The target is an addiction module antidote protein of the HigA family, from Enterobacterales. Proteins in this family are the antitoxin half of bacterial toxin-antitoxin pairs.

Target sequence: MRQAIVSHPGVMVSNILEDLGVGVRQFAKNIGVAPATVSRFLSGKTALTPALAIRLSAALGSNPAFWMRLQTNYDLRQLEDEIDTSGIVLYGDRNETPQATSKH

The starting design is an 83-residue minibinder: SNNQSPEDQLFEAMMDLMAHPKGQSDKAIRLFSLRDKPEPTKEENEEMLEFIEEFMKIFEDDEKKLNVLKLVYEIVEKKLAEQ

Computed backbone of the complex, before any changes:
Amino acid sequence: MRQAIVSHPGVMVSNILEDLGVGVRQFAKNIGVAPATVSRFLSGKTALTPALAIRLSAALGSNPAFWMRLQTNYDLRQLEDEIDTSGIVLYGDRNETPQATSKH
Amino acid sequence: SNNQSPEDQLFEAMMDLMAHPKGQSDKAIRLFSLRDKPEPTKEENEEMLEFIEEFMKIFEDDEKKLNVLKLVYEIVEKKLAEQ
């Protein structure tokens, strides 16, 4: 199945916990978050918030910006095909030809 | 232009490892944790090289990901040689 090329951050954290042998209840206790809240995140039902990013960084490593980037990337990928930007004109673009504006 | 920066390509490779694990999810996040360290030890730099070598085998058929992993490898290798 190829549909999950962009996975929810919760799936990624779930995989990390599985590799570490850490249970959901144990993890929730460690990071000071209710087990139900952790479960909803791991199943992809809720977003990776900035508060959660700080707690994930403390428990799993890296930094909060990395964790937030996972959520931002997921959100953008979910919406990129849904939002038609072809009629939007970049401010300051003096080229009024019918060609699409180019971003480099 | 569809070309991403090397840092974006590395991020994509690590996401792929974490999303579709072959028991590599913890190693992917460990690599990023070690890269965030201001002064990794010699042993930590050696650990990073090991992880990168494993990832290069996983991505041997993905030219873009392989090339960024080679670049990161060279950077860590230079740091190790300075220690």

The site on the target is mostly helical. It offers a hydrophobic patch of Met12, Ile16, Leu20, Phe66, Trp67 and Leu70, the polar residues Asn15, Asp19, Arg69 and Asn73, and a loop running from Gly61 to Asn63. The binder meets it with its first two helices.

Every structure and outcome here comes from computation, not measurement. Each mutant is made from the best binder so far, the current lead, and compared with it.

## D36N

Does the D36N mutant lose affinity for the target?

Prediction: Yes, a great deal. The binder's Asp36, on helix 2, hydrogen-bonds to Ser62 and Asn63 in the target's loop. With asparagine there, the binder cannot be placed reliably. The side chains are similar in size, which suggests that the charged carboxylate matters.

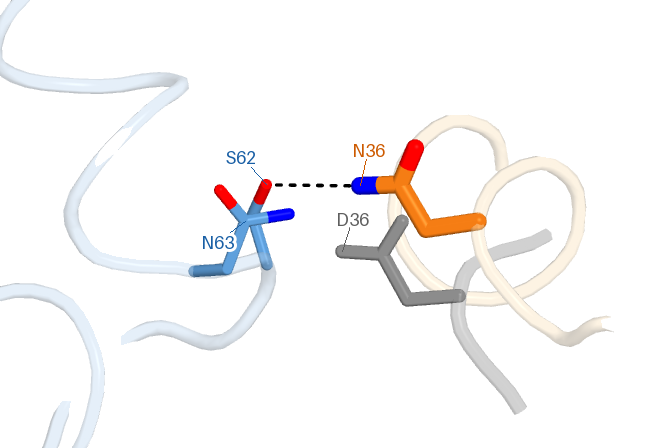
D36N beside target Ser62 and Asn63, with the old side chain in gray, the new one in orange and target residues in blue. Each close-up shows one of several predicted models, with close polar atoms joined by dashes; the text goes by what most predictions agree on, which may be fewer bonds.

## E7L

Does E7L leave the design binding better or worse than the current lead?

Prediction: Far worse. The binder's Glu7, on helix 1, makes no lasting contact with the target, yet the leucine mutant has no dependable binding mode. The contacts do not explain this loss.

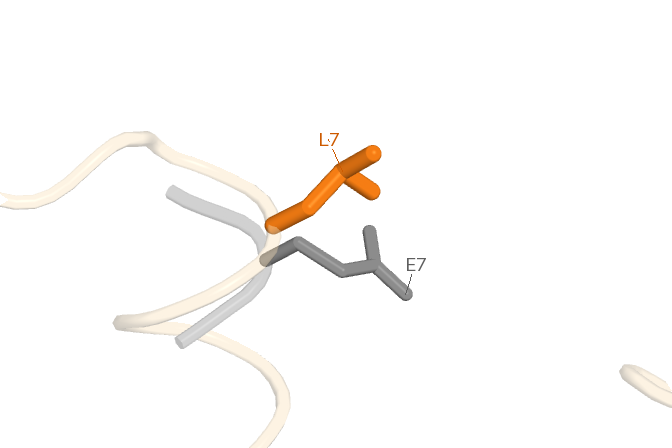
E7L laid onto the earlier design's pose, with no target residue near enough to draw.

## A19V

Would A19V count as an affinity-maturing mutation?

Prediction: No, it erodes affinity. Ala19, on the binder's first helix, only grazes target Ser7, Met12 and Asn15. Valine settles against Met12, but binder Ser25 and Asp26 lose their packing against target Asn15 and Asp19, respectively. The extra bulk may nudge helix 2 out of position.

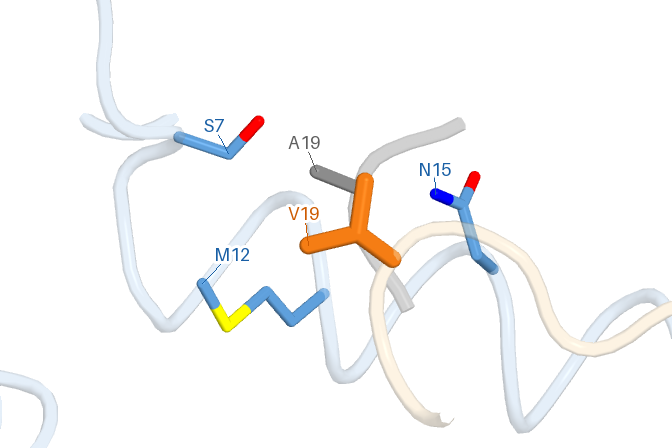
A19V with target Ser7, Met12 and Asn15.

## S25A

Does S25A cost the binder affinity?

Prediction: No, it gains affinity. At this helix 2 position, both serine and alanine rest against target Asn15 and Ile16 and make a backbone hydrogen bond to Asp19. The neighboring binder residue, Asp26, now adds its own backbone bond to Asp19. Alanine favors helices and has no hydroxyl to bury, so it may seat this segment better. S25A is carried forward.

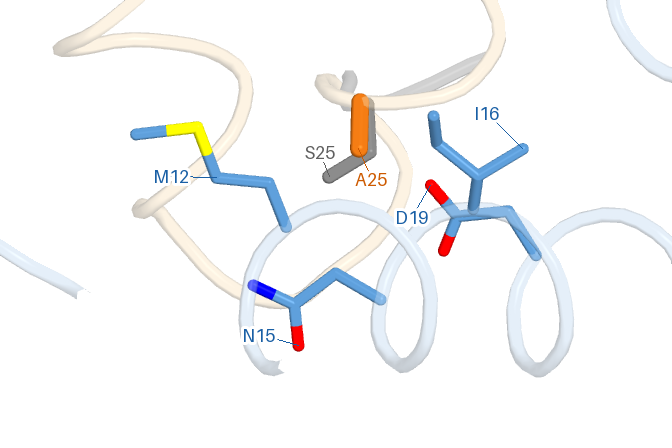
S25A among target Met12, Asn15, Ile16 and Asp19.

## D8M and K64L

Is binding better or worse with D8M and K64L together?

Prediction: Worse. Asp8, on the binder's first helix, forms a salt bridge with target Arg69, which methionine merely brushes. Binder position 64, on helix 4, has no stable target contact as lysine or leucine. The lost charge pair is a plausible cause, though the mutations are not tested separately.

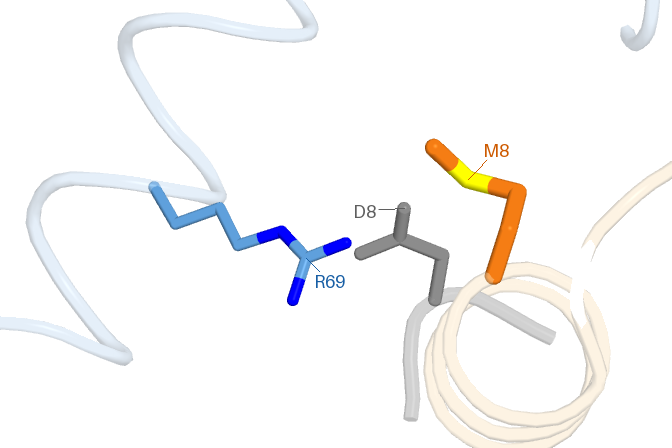
D8M next to target Arg69.

## F11Y and K64R

Would F11Y with K64R mature the binder's affinity?

Prediction: No, it erodes affinity severely. The binder's Phe11, on helix 1, lies against target Phe66, Arg69 and Leu70. Tyrosine keeps those contacts and adds hydrogen bonds to target Asn73 and the Leu70 backbone, while binder Met15 loses its contact with Asn73. Binder position 64 stays out of the interface. The hydroxyl may cost more to accommodate than its bonds repay, but K64R cannot be ruled out.

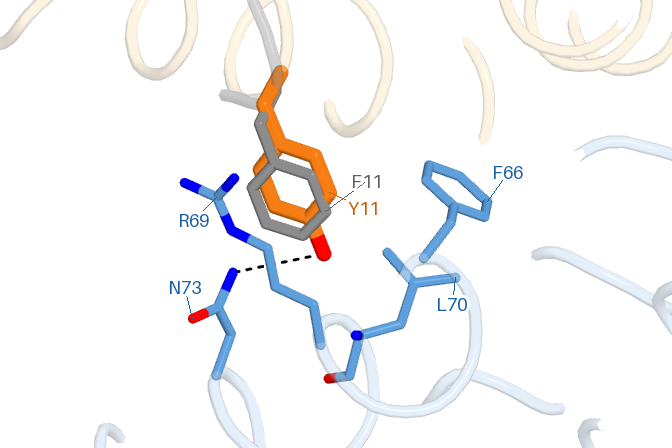
F11Y with target Phe66, Arg69, Leu70 and Asn73.

## F11V

Does the F11V mutant lose affinity?

Prediction: Yes, and the loss is large. Once valine replaces the binder's Phe11, no convincing bound arrangement emerges. A short, branched side chain probably cannot cover target Phe66, Arg69 and Leu70 as the ring does, and valine is also less comfortable in a helix.

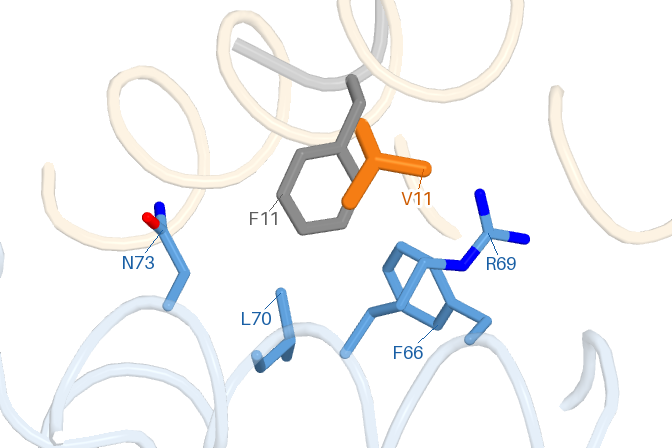
F11V with target Phe66, Arg69, Leu70 and Asn73.

## D26A

With D26A, does the design bind the target better or worse than the current lead?

Prediction: Far better. The binder's Asp26, on helix 2, holds its negative charge close to that of target Asp19. Alanine keeps the backbone hydrogen bond to Asp19 and the packing against Asp19 and Leu20. The gain most likely comes from removing repulsion while preserving the fit. D26A joins S25A in the current lead.

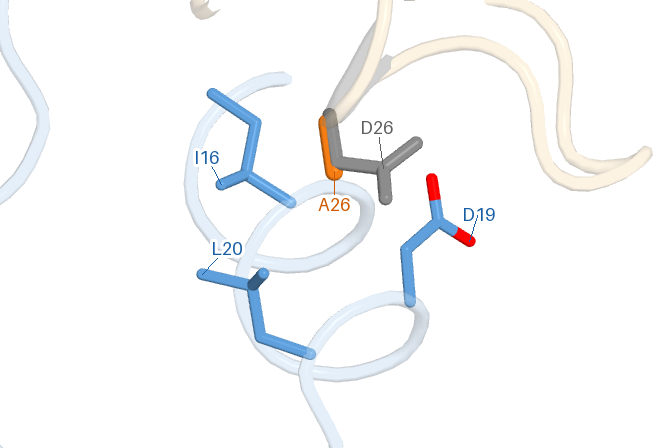
D26A near target Ile16, Asp19 and Leu20.

## S33T

Is S33T an affinity-maturing change?

Prediction: No, affinity stays about flat. Ser33, on the binder's second helix, touches target Gly61 and hydrogen-bonds to the backbone of Ser62. Threonine also carries a hydroxyl and does the same, with no evident benefit from its extra methyl group. The current lead is unchanged.

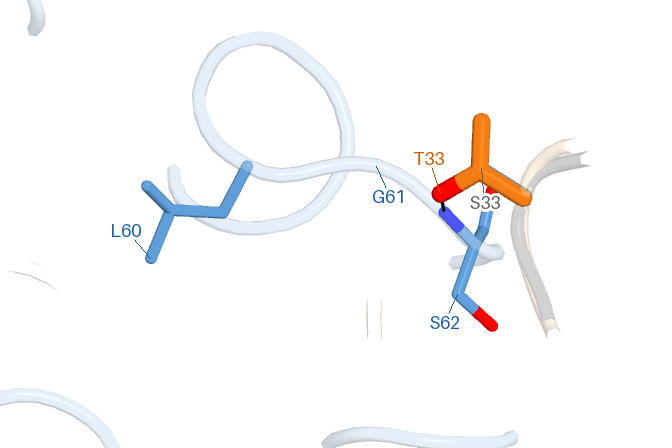
S33T alongside target Leu60, Gly61 and Ser62.

## A25R

Does the binder lose affinity with A25R?

Prediction: Yes, affinity drops sharply. Arginine still contacts target Asn15 and Ile16, and trades alanine's backbone hydrogen bond to Asp19 for a salt bridge. Other backbone bonds also vanish: those from binder Met18 and Ala19 to target Asn15, and from binder Ala26 to target Asp19. The long side chain seems to prevent a close approach that is worth more than the charge pair.

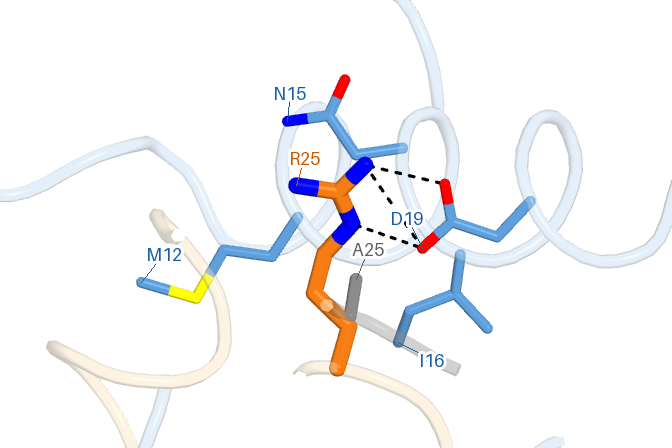
A25R among target Met12, Asn15, Ile16 and Asp19.

## H20L

Does the H20L mutant bind better or worse than the current lead?

Prediction: Neither; binding looks about equal. His20 sits in a binder loop, in glancing contact with target Asn15. Leucine makes a backbone hydrogen bond to that residue, and binder Gly23 gains one to target Asp19. These bonds bring no clear advantage, and the mutation is not kept.

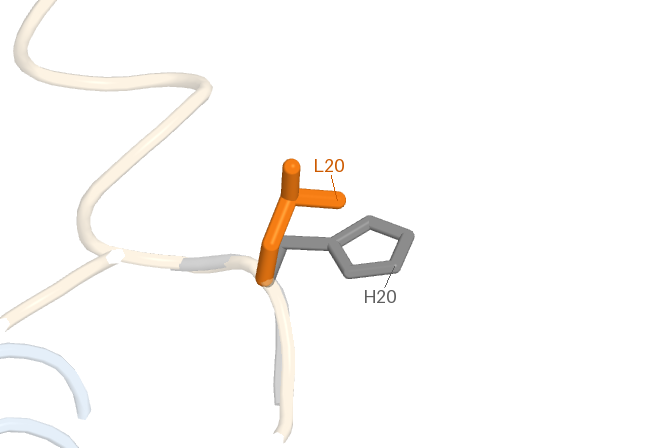
H20L, with no target residue close enough to show.

## F32M and S33T

Would F32M and S33T together count as affinity-maturing?

Prediction: Yes, the pair matures affinity. On the binder's second helix, Met32 takes over phenylalanine's contact with target Phe66, while Thr33 keeps serine's contacts with target Gly61 and Ser62. S33T alone makes little difference, so the gain appears to need F32M, by itself or in combination. Flexible methionine may fit the target's ring more comfortably. Both mutations enter the current lead.

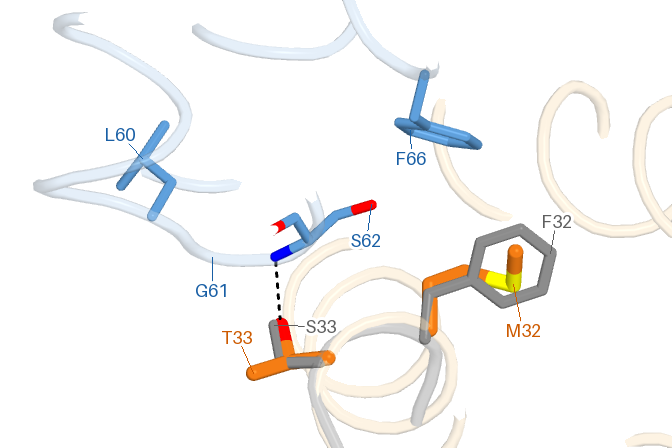
F32M and S33T with target Leu60, Gly61, Ser62 and Phe66.

## A26Q and M32I

Does the mutant carrying A26Q and M32I lose affinity?

Prediction: Yes, affinity is lost. Binder Gln26 keeps alanine's contacts with target Asp19 and Leu20, and binder Ile32 touches target Ser62 as well as Phe66. Meanwhile, the binder's Met18 shifts from target Leu70 to Trp67. That rearrangement may reflect a poorer fit, but it cannot be assigned to either mutation.

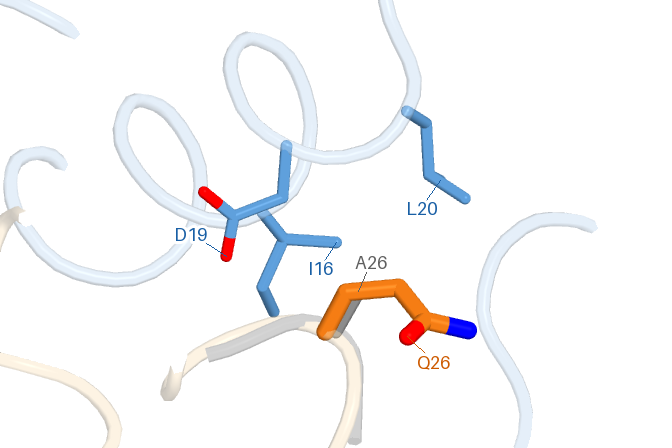
A26Q near target Ile16, Asp19 and Leu20.

## A25Q

Is binding better or worse after A25Q?

Prediction: Much worse. Glutamine retains contact with target Ile16 but gives up alanine's packing against Asn15 and backbone bond to Asp19. Helix 1 is affected too: binder Met15 loses target Met12, and binder Met18 loses target Asn15 and Leu70 while picking up Trp67. As with arginine, a long side chain appears to be too much for this spot.

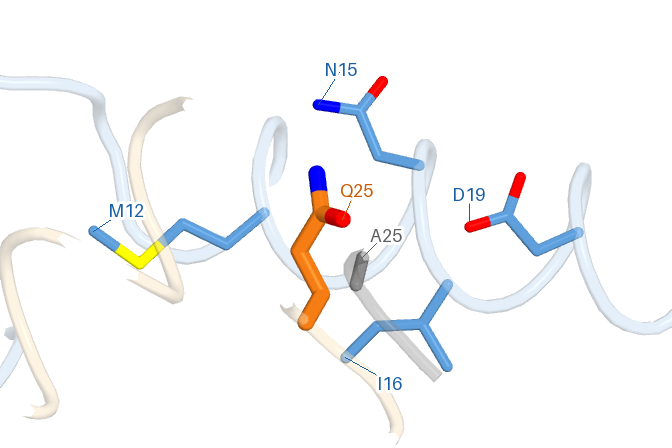
A25Q among target Met12, Asn15, Ile16 and Asp19.

## I29Y

Would I29Y mature affinity?

Prediction: No, it erodes affinity heavily. Ile29, on the binder's second helix, nestles against target Ile16, Phe66 and Trp67. Tyrosine keeps these, reaches target Leu60, Gly61 and Ser62, and hydrogen-bonds to the Gly61 backbone. However, binder Thr33 loses its hold on Gly61 and Ser62, so the large ring probably gains its contacts by displacing a useful neighbor.

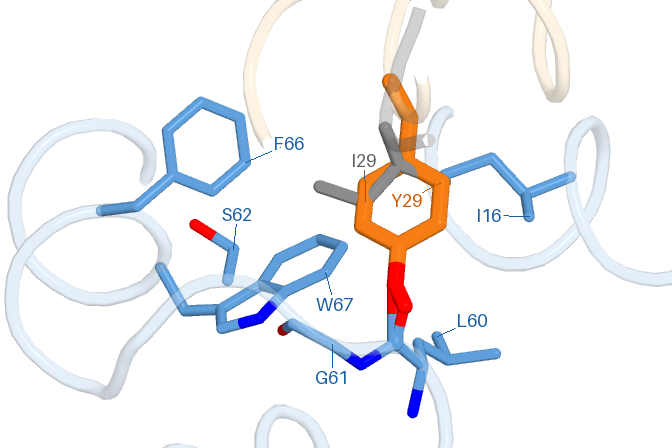
I29Y with target Ile16, Leu60, Gly61, Ser62, Phe66 and Trp67.

## P21T and M32Q

Do P21T and M32Q cost the binder affinity?

Prediction: No, affinity is roughly preserved. In the binder's loop, Thr21 drops proline's faint contact with target Asn15, and Gly23 gains a backbone bond to target Asp19. Binder Gln32 lies against target Phe66 as methionine does, hinting that another flexible, unbranched side chain can serve. Neither mutation is kept.

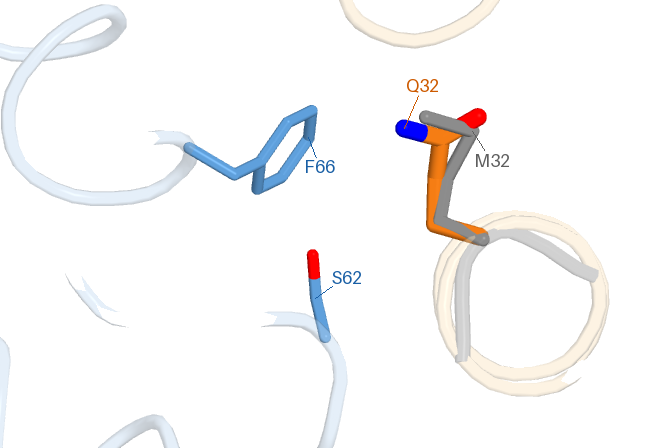
M32Q beside target Ser62 and Phe66.

## F11K and A26W

Do F11K and A26W leave the design binding better or worse than the current lead?

Prediction: Worse. Binder Lys11 loses the ring's packing against target Phe66, Arg69, Leu70 and Asn73, and brings a positive charge close to Arg69. Binder Trp26 keeps alanine's contacts and adds target Ile16, while the binder's Met15 and Met18 change partners. Lost packing and repulsion could explain the decline, though tryptophan's share is unknown.

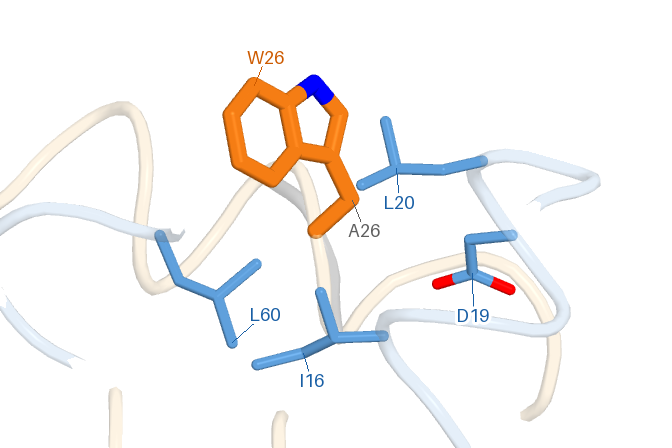
A26W with target Ile16, Asp19, Leu20 and Leu60.

## P21Q and I29V

Is the pairing of P21Q and I29V affinity-maturing?

Prediction: No, affinity is about level. Binder Gln21 loses proline's light touch on target Asn15. Binder Val29 still meets target Ile16 and Trp67, exchanging Phe66 for Gly61. A slightly smaller aliphatic side chain seems tolerable here, at least in this pairing. The current lead stays as it is.

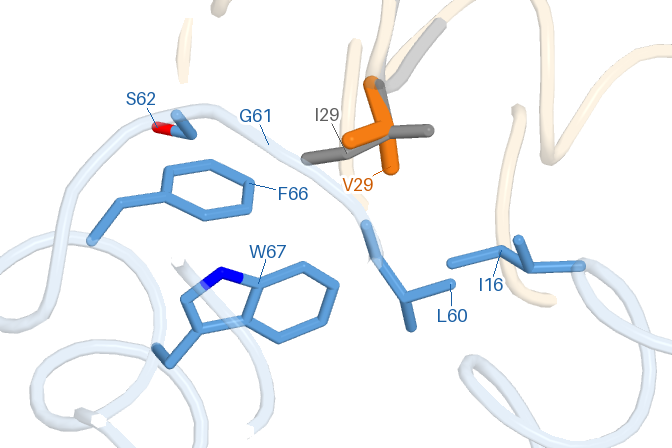
I29V with target Ile16, Leu60, Gly61, Ser62, Phe66 and Trp67.

## F11E and A25S

Does the mutant with F11E and A25S lose affinity?

Prediction: Yes, affinity falls. Binder Glu11 still touches target Phe66 and forms a salt bridge with Arg69, but loses Leu70 and Asn73. The binder's Asp8 gives up its own bridge to Arg69, and its Met15 loses target Met12 and Asn73. Binder Ser25 keeps alanine's contacts, yet reverses an earlier favorable mutation, so both changes may contribute.

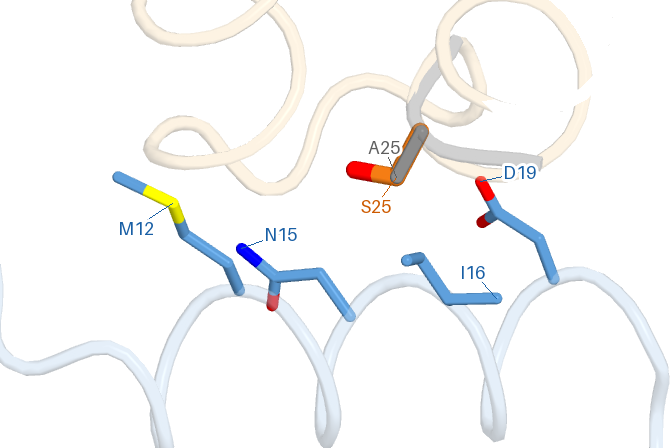
A25S among target Met12, Asn15, Ile16 and Asp19.

## What this target wants

The best design of the series carries S25A, D26A, F32M and S33T. It is predicted to bind far better than the start, and its interface is modelled with confidence.

Final sequence: SNNQSPEDQLFEAMMDLMAHPKGQAAKAIRLMTLRDKPEPTKEENEEMLEFIEEFMKIFEDDEKKLNVLKLVYEIVEKKLAEQ

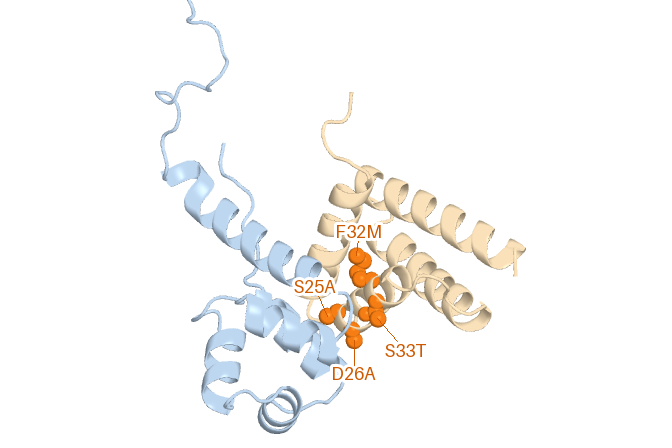
The final complex, with the target in pale blue, the binder in pale orange and side chains that differ from the start as orange spheres.

The predictions favor a hydrophobic center held by well-placed polar contacts. On the binder's first helix, Phe11, Met15 and Met18 cover the patch around target Met12, Phe66 and Leu70, and every mutant that replaces Phe11 fares worse. Acidic binder residues Asp8 and Glu12 pair with target Arg69 and Arg77, respectively.

On the binder's second helix, the predictions favor small, uncharged alanines at 25 and 26, beside target Asp19. Binder position 29 suits a modest aliphatic side chain, and 32 a flexible one such as methionine. A hydroxyl at 33 and aspartate at 36 engage the target's loop.

The predictions argue against long side chains at binder position 25, tyrosine at 29, asparagine at 36, like charges facing target Asp19 or possibly Arg69, and the mutations A19V and E7L. A new hydrogen bond or salt bridge is no guarantee of better predicted binding, especially when it displaces contacts already in place.